# Tuning an antibody against a DUF493 protein

The starting design is an antibody Fv modelled against a DUF493 domain-containing protein from Chloroflexota.

Target sequence: MTEVDKSELRYPIVFPIKVIGLDEPDFEDFAVEIVRRHVPELLEENILSRLSSGEKYRSVSFQFIAESRAQVDELYAELTSHKRVLMIL

Starting design: VH: QVQLVQSGAEVKKPGASVKVSCKASGYTFTQSLMEWVRQAPRQGLEWMGEIDPYSGDTRLNQKFKDRVTMTRDTSTSTVYMELSSLRSEDTAVYYCARNLPVLIGDYWGQGTLVTVSS VL: DIVMTQTPLSLSVTPGQPASISCRSSQSLVGPDGDSLLYWYLHKPGQPPQLLIYEASYRFSGVPDRFSGSGSGTDFTLKISRVEAEDVGVYYCMQSWQYPYTFGGGTKVEIK

Folding the sequences together gives this model.
Amino acid sequence: MTEVDKSELRYPIVFPIKVIGLDEPDFEDFAVEIVRRHVPELLEENILSRLSSGEKYRSVSFQFIAESRAQVDELYAELTSHKRVLMIL
Amino acid sequence: QVQLVQSGAEVKKPGASVKVSCKASGYTFTQSLMEWVRQAPRQGLEWMGEIDPYSGDTRLNQKFKDRVTMTRDTSTSTVYMELSSLRSEDTAVYYCARNLPVLIGDYWGQGTLVTVSS
Amino acid sequence: DIVMTQTPLSLSVTPGQPASISCRSSQSLVGPDGDSLLYWYLHKPGQPPQLLIYEASYRFSGVPDRFSGSGSGTDFTLKISRVEAEDVGVYYCMQSWQYPYTFGGGTKVEIK
């Protein structure tokens, strides 16, 4: 994926986000649950979960229609409020 | 079942335009970016650009600049690529391909041969 | 634009033998998460291209495990541990680090 300046995006738009944490048994479900609260129409085909290099971290990638910057900011705020979320890209 | 069905082969003269369609089915059309890639005879693959079918926003390869336009019709789940001011070197097979998270081109259309000849 | 250089241009391989294809980029493809934004595709005769490897080392769903990708940064390798007749075609690397996306020149794999 190419880097895009989020402040210049015209919503609504197809928006990618990657949520990274330690590879724990329920991390994928944890990340999916949070994203689904902000994106209730999230489709299973728009979720990809994989181990990162070194196989220590779990990366859960999402692609969905973001309706507004407020929606994205609220999602990011909830994700970053959890210590289990190590990085959001 | 995901399908990307492209319009049929075209024969054009230099200076004309061509508009290739790619009709999507089996998934939510507006939630996945669509790529356009071409291959000229005995040449490699060349990325032409990308469209967000929800917003209609595009990213176009600068090589094609003012000659390429990408649009979509959400009511028919169809993306279009139009290439104008055709030259003989634009003879190629043109492909559409959809994206999923991290996966660029997880599914491709069957290709559309465009032949540009005098 | 990022230039992608593939070697060799072609391989002629006896079935069951390994194959190795190199791809080099003119700049680092390492993304913010440490994964490299490098993809491998196979273009078989008479078919559209198909995705094999995403982000340098991850096999796409349904791709046989005889295919493996490795490398990071600017140097990448696709390996086929035992080439089968169905593997014939042209292999391409592609970068998505920045627009425009660019492909390598391709490596044609043939059966001897």
């Amino acid at each position: 994926m190419t880097e895009v300046d989020k402040s210049e995006l015209r919503y609504p738009i197809v928006f990618p986000i990657k949520v990274i944490g330690l590879d724990e048994p329920d991390f994928e479900d944890f990340a999916v649950e949070i994203v689904r609260r902000h994106v209730p129409e999230l489709l299973e085909e728009n979720i990809l979960s994989r181990l990162s290099s070194g196989e220590k971290y779990r990366s859960v990638s999402f692609q969905f229609i973001a309706e507004s910057r407020a929606q994205v900011d609220e999602l990011y705020a909830e994700l970053t409020s959890h210590k289990r979320v190590l990085m959001i890209l | 079942q995901v399908q990307l069905v492209q319009s049929g082969a075209e024969v054009k003269k230099p200076g004309a335009s061509v508009k290739v369609s790619c009709k999507a089915s089996g998934y939510t059309f507006t939630q996945s970016l669509m790529e356009w890639v071409r291959q000229a005879p005995r040449q490699g693959l060349e990325w032409m650009g990308e469209i967000d079918p929800y917003s209609g926003d595009t990213r176009l390869n600068q090589k094609f600049k003012d000659r390429v336009t990408m649009t979509r019709d959400t009511s028919t789940s169809t993306v279009y690529m139009e290439l104008s001011s055709l030259r003989s070197e634009d003879t190629a097979v043109y492909y559409c391909a959809r994206n999923l998270p991290v996966l660029i081109g997880d599914y491709w259309g069957q290709g559309t041969l465009v032949t540009v000849s005098s | 634009d990022i230039v992608m250089t593939q070697t060799p241009l072609s391989l002629s391989v006896t079935p069951g033998q390994p194959a190795s294809i190199s791809c080099r980029s003119s700049q680092s493809l390492v993304g913010p998460d440490g994964d490299s934004l490098l993809y491998w595709y196979l273009h078989k005769p008479g078919q559209p291209p198909q995705l094999l490897i995403y982000e340098a080392s991850y096999r796409f769903s349904g791709v046989p495990d005889r295919f493996s990708g490795s490398g990071s940064g600017t140097d990448f390798t696709l390996k086929i541990s035992r080439v089968e007749a169905e593997d014939v075609g042209v292999y391409y690397c592609m970068q998505s680090w920045q627009y425009p996306y660019t492909f390598g020149g391709g490596t044609k794999v043939e059966i001897k």

The antibody sits across the target's strands. Its heavy-chain loops cover target V14, L43, L48 and I65, while light-chain D33, D35 and E55 face the target's basic pair, K18 and R50. Numbering runs sequentially along each chain and follows no antibody scheme.

Every structure and outcome here is computed, with nothing measured in an assay. Each round is compared with the baseline, the best design so far.

## Round 1: heavy-chain Q31H

Heavy-chain Q31, in CDR-H1, rests against target L43 and I65 and hydrogen-bonds to N46. What does histidine do here?

Result: The replacement is predicted to be helpful and joins the baseline. Histidine loses the N46 bond but keeps both hydrophobic contacts and a backbone bond to target Q63. Its flat ring may suit this patch better than a flexible amide.

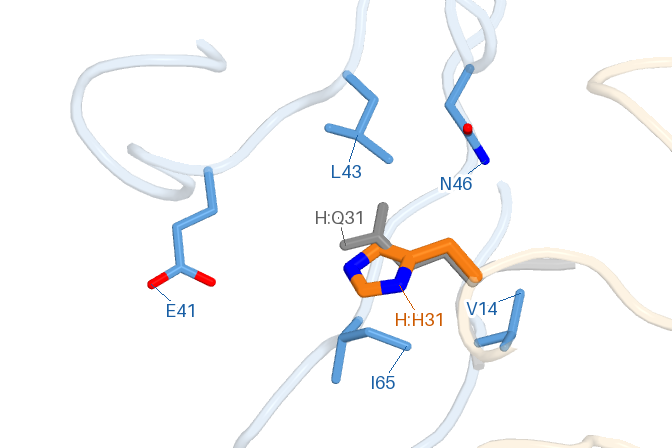
Heavy-chain Q31H near target L43, N46 and I65, with the old side chain gray, the new one orange and target residues blue. Throughout, dashed lines are the polar contacts of just the one model drawn; some don't hold up in repeat predictions, and the text doesn't count them.

## Round 2: heavy-chain V102Y, light-chain D33M and Y58Q

Heavy-chain V102, in CDR-H3, touches target L48. Light-chain D33 forms salt bridges with target K18 and R50, and light-chain Y58 hydrogen-bonds to R50. How do these three replacements fare?

Result: They are predicted to be harmful, so the baseline stays. Those salt bridges and the hydrogen bond disappear, and the new tyrosine meets target K18 and S61 instead of L48. Lost charge pairing is a plausible cause, though no replacement is isolated.

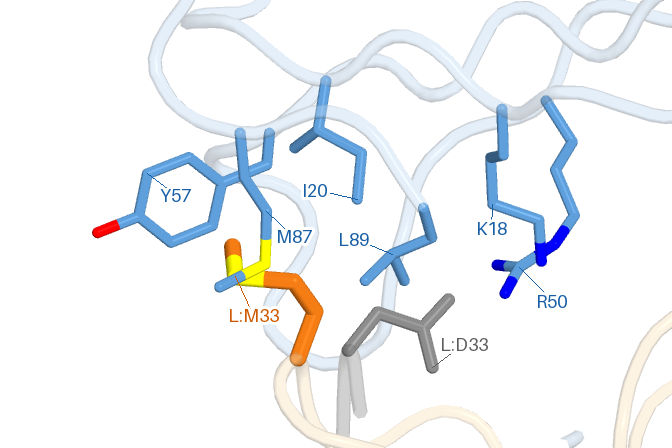
Light-chain D33M beside target K18, I20, R50 and M87.

## Round 3: heavy-chain V102I

What if heavy-chain V102, lying against target L48, grows by just one carbon?

Result: Isoleucine is predicted to be harmful and is not kept. It holds L48 and reaches target K18, but neighbouring heavy-chain P101 loses target S61 and F62. The extra bulk may nudge the loop in this setting.

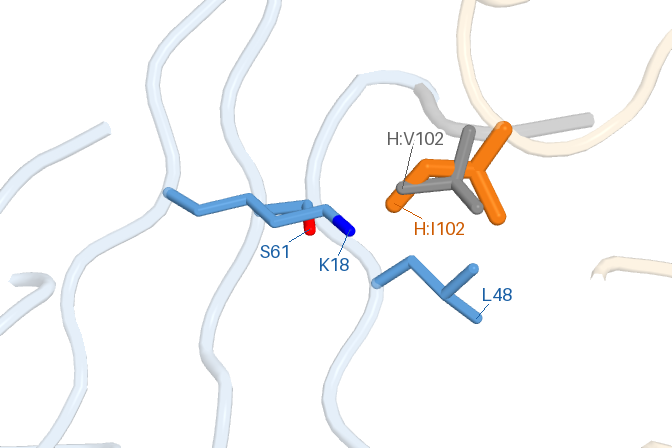
Heavy-chain V102I among target K18, L48 and S61.

## Round 4: light-chain G31Q

Light-chain G31, in CDR-L1, has no consistent contact with the target. Does giving it a side chain matter?

Result: Glutamine is predicted to be helpful and is carried forward. It only grazes target K18 and L89, and light-chain Y58 loses its bond to target R50, so the contacts do not explain the gain.

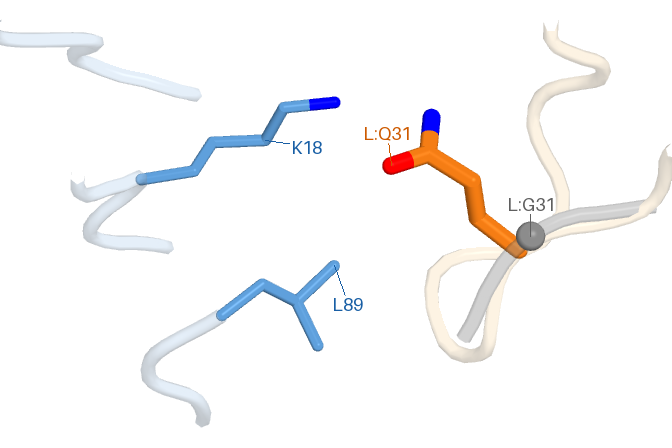
Light-chain G31Q near target K18 and L89.

## Round 5: heavy-chain P53N and V102I, light-chain V30L

Heavy-chain V102 now touches target L48 and R50, while heavy-chain P53 and light-chain V30 make no lasting contact. What happens when all three change?

Result: The combination, predicted to be helpful, becomes the baseline. Isoleucine lies against target L48 and S61, and the other two still lack a partner. Heavy-chain T28, H31 and N99 gain hydrogen bonds to target E45, N46 and Q63, respectively, although H31 loses its Q63 bond. Since V102I alone fared worse earlier, its effect probably depends on how the surrounding loops settle.

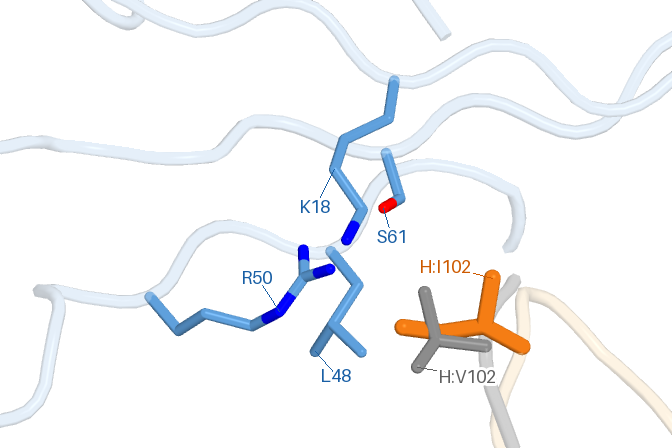
Heavy-chain V102I with target L48, R50 and S61.

## Round 6: heavy-chain H31F, L33S and N99Q

Heavy-chain H31 covers target L43 and I65, heavy-chain L33 meets target V14, and the backbone of heavy-chain N99 bonds to target Q63. What follows from replacing them together?

Result: The set is predicted to be very harmful and is dropped. The antibody can no longer be placed reliably on the target. Serine may leave V14 poorly covered, but any of the three could be responsible.

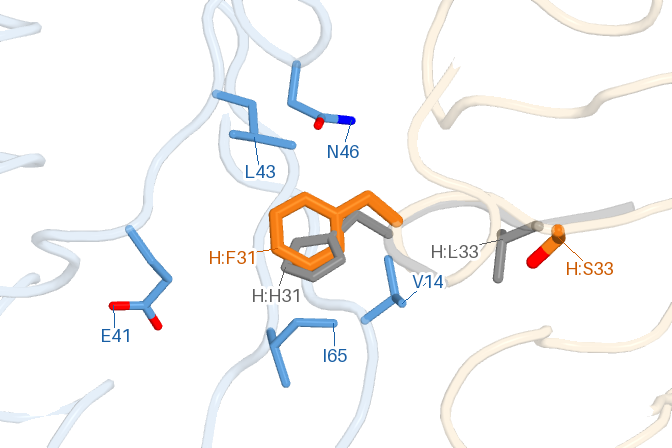
Heavy-chain H31F and L33S with target V14, L43 and I65.

## Round 7: heavy-chain S55E, light-chain P32V and D35P

Heavy-chain S55 brushes target P12 and I13. Light-chain P32 sits on target M87 and L89, and light-chain D35 pairs with target K18. How does the interface respond to this trio?

Result: The predicted effect is strongly harmful, and the baseline stands. No dependable binding arrangement emerges, so new contacts cannot be read. Moving a proline within CDR-L1 while removing a charge could distort that loop.

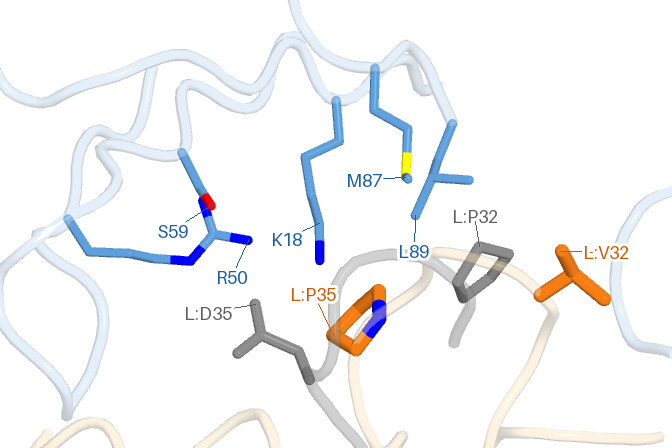
Light-chain P32V and D35P, overlaid on the baseline's pose, with target K18, M87 and L89.

## Round 8: heavy-chain D52N

Heavy-chain D52, in CDR-H2, touches target V14 and hydrogen-bonds to its backbone. How does a neutral side chain of similar shape compare?

Result: Asparagine is predicted to be very harmful, so aspartate stays. The V14 contact survives without the hydrogen bond, and CDR-H3 contacts shift too. A carboxylate is probably the better acceptor for the target's backbone NH.

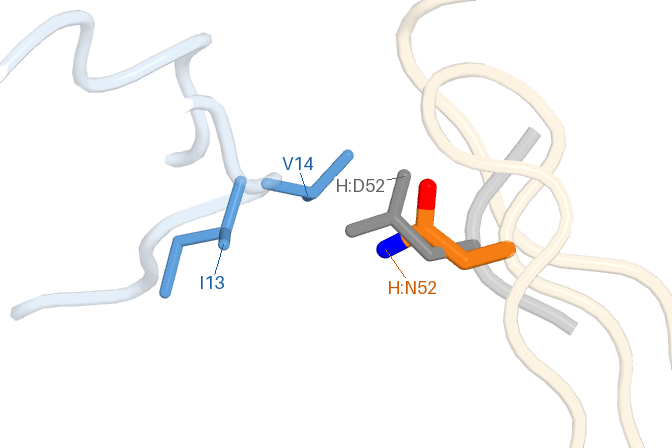
Heavy-chain D52N beside target I13 and V14.

## Round 9: heavy-chain P101G

Heavy-chain P101 nestles against target N46, I47, L48 and Q63. What happens without its ring?

Result: Glycine is predicted to be harmless, with no clear gain, and the baseline keeps proline. The packing gives way to backbone hydrogen bonds from heavy-chain G101 and H31 to target Q63, apparently an even trade.

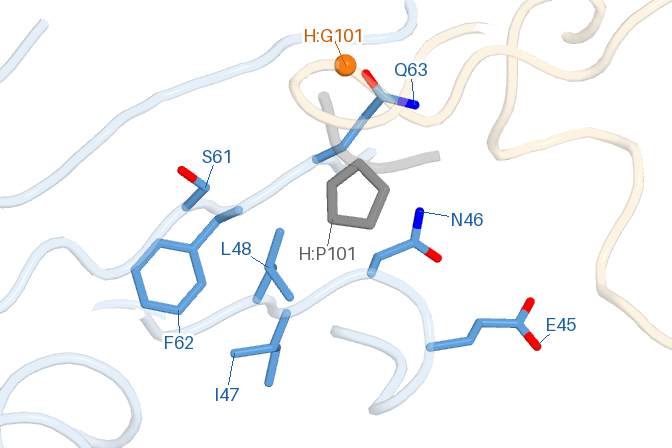
Heavy-chain P101G with target N46, I47, L48 and Q63.

## Round 10: heavy-chain L33V and P101G, light-chain W97Y

Heavy-chain L33 touches target V14, heavy-chain P101 lies along target N46 to L48, and light-chain W97, in CDR-L3, meets target T2. What do these replacements do together?

Result: They are predicted to be helpful, and all three enter the baseline. Valine keeps V14, glycine bonds to target Q63, and tyrosine touches target E3 and pairs with it backbone to backbone. Light-chain Q31 and L37 also pick up target M1. A closer hold on the target's N-terminus may explain the gain, but no single replacement can take the credit.

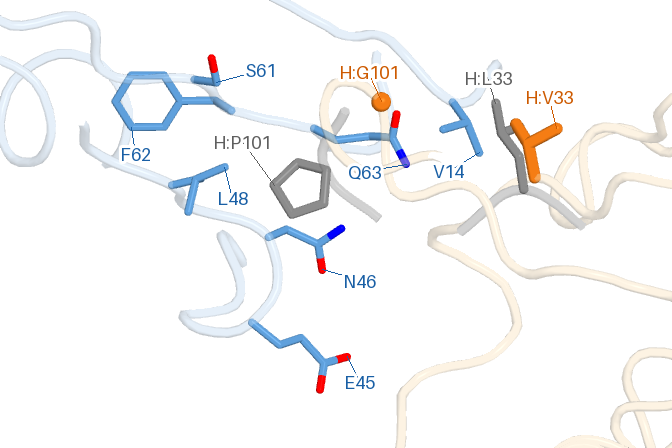
Heavy-chain P101G and L33V with target V14, N46, L48 and Q63.

## Round 11: heavy-chain I102T

Heavy-chain I102 contacts both the nonpolar target L48 and the polar S61. How does threonine fare between them?

Result: This replacement is predicted to be helpful and is kept. Threonine still touches L48 and now hydrogen-bonds to S61. With a methyl and a hydroxyl, it seems to offer each neighbour matching chemistry.

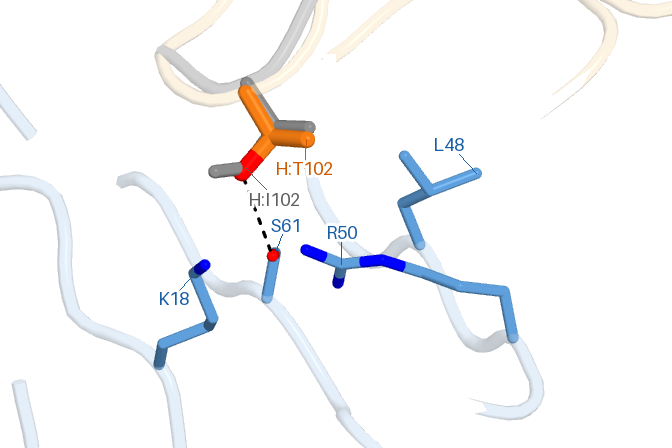
Heavy-chain I102T near target K18, L48 and S61.

## Round 12: heavy-chain L100E

Heavy-chain L100 only skims target E45, N46 and Q63. What does an acid do at this CDR-H3 position?

Result: Glutamate is predicted to be highly harmful and is discarded. It bonds to N46, but heavy-chain H31 loses its own bond to that residue. Repulsion from target E45 may add to the cost.

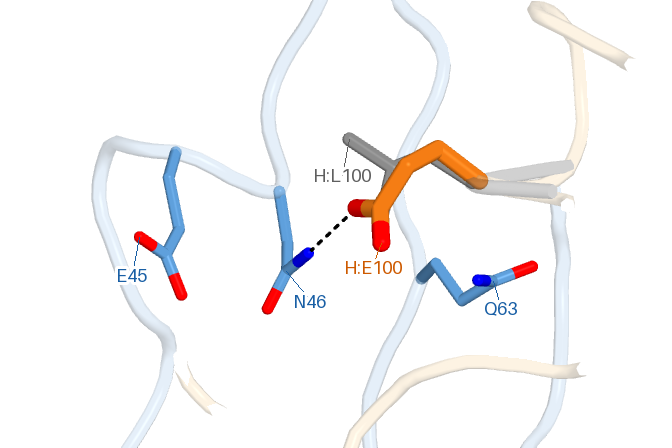
Heavy-chain L100E facing target E45, N46 and Q63.

## Round 13: heavy-chain Y27R and D57K, light-chain Y54W

Heavy-chain Y27 grazes target E45, heavy-chain D57 forms a salt bridge with target R10, and light-chain framework residue Y54 touches target L48. What comes of two positive charges and a larger ring?

Result: Together they are predicted to be very harmful, leaving the baseline unchanged. Tryptophan reaches target R50, but the R10 bridge is gone and heavy-chain T28 loses its bonds to target E45. Placing lysine near R10 is one likely contributor.

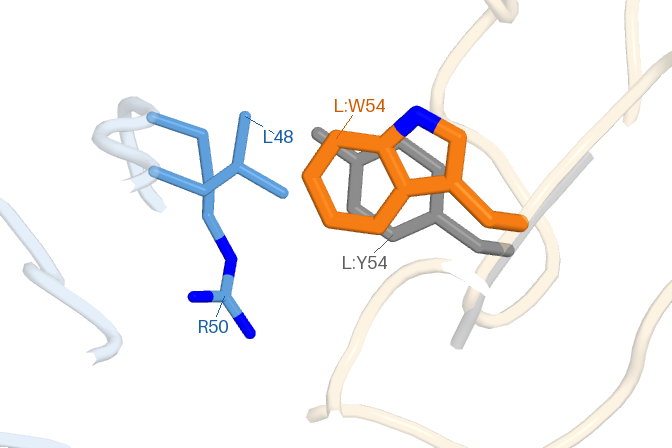
Light-chain Y54W beside target L48 and R50.

## Round 14: light-chain G34T

Light-chain G34 lies between two aspartates in CDR-L1 and has no regular target contact. What does threonine change?

Result: A strongly harmful effect is predicted, so glycine remains. Threonine reaches target L89, but light-chain D35 loses its salt bridge to target K18. Glycine may permit the turn that aims this aspartate.

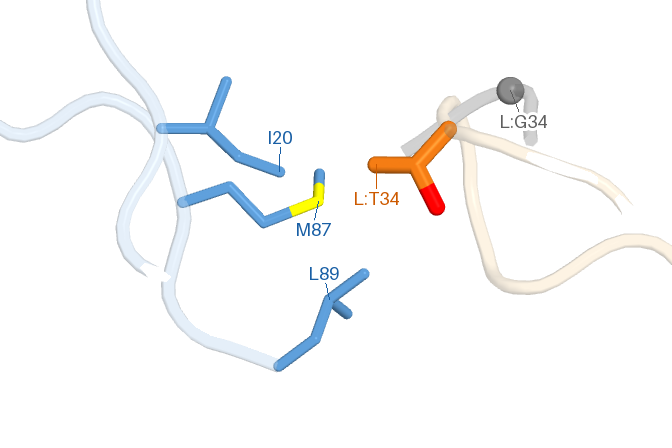
Light-chain G34T near target I20, M87 and L89.

## Round 15: light-chain Y97A

Light-chain Y97 leans on target E3 and bonds to it backbone to backbone. How much does the ring matter?

Result: Alanine is predicted to be harmless but no better, and tyrosine stays. The packing goes while the backbone bond persists, suggesting that the main chain does the work here.

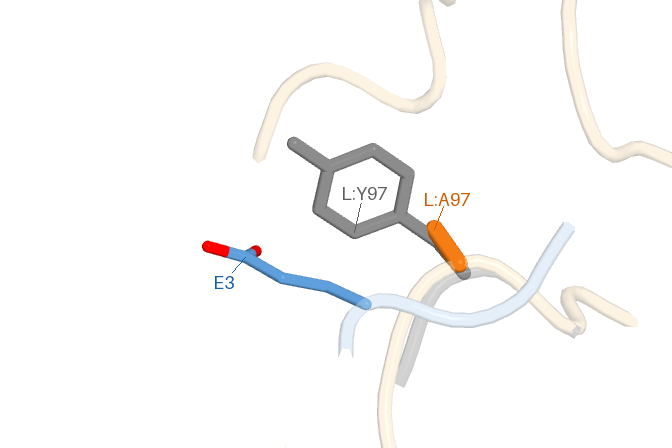
Light-chain Y97A beside target E3.

## What this target wants

The best design is the baseline from round 11, predicted to be far better than the start. It carries heavy-chain Q31H, L33V, P53N, P101G and V102T, with light-chain V30L, G31Q and W97Y.

Final design: VH: QVQLVQSGAEVKKPGASVKVSCKASGYTFTHSVMEWVRQAPRQGLEWMGEIDNYSGDTRLNQKFKDRVTMTRDTSTSTVYMELSSLRSEDTAVYYCARNLGTLIGDYWGQGTLVTVSS VL: DIVMTQTPLSLSVTPGQPASISCRSSQSLLQPDGDSLLYWYLHKPGQPPQLLIYEASYRFSGVPDRFSGSGSGTDFTLKISRVEAEDVGVYYCMQSYQYPYTFGGGTKVEIK

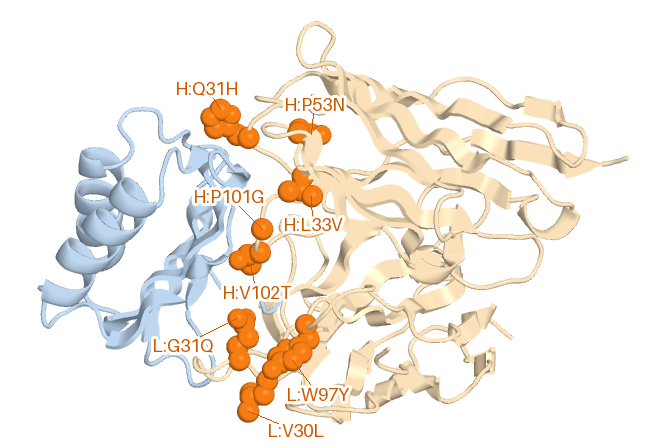
The final complex, with the target pale blue, the antibody pale orange and side chains that differ from the start as orange spheres.

On the heavy chain, the predictions favor histidine at 31 over target L43 and I65, and aspartate at 52 for the backbone of target V14. An aliphatic residue at 33 appears to suit the V14 side chain, while threonine at 102 serves both target L48 and S61. Backbone bonds from heavy-chain 31, 99 and 101 converge on target Q63.

The favored designs also meet the target's basic residues with acids: heavy-chain D57 for R10, and light-chain D33, D35 and E55 for the K18 and R50 patch. On the light chain, they keep glutamine at 31, proline at 32 and glycine at 34, while position 97 can pair with the target's N-terminal backbone without a large side chain.

The predictions argue against neutralizing heavy-chain D52, placing an acid at heavy-chain 100 near target E45, or putting threonine in place of light-chain G34. Combinations that remove salt bridges also fare poorly, so any new contact should be weighed against the bonds it displaces.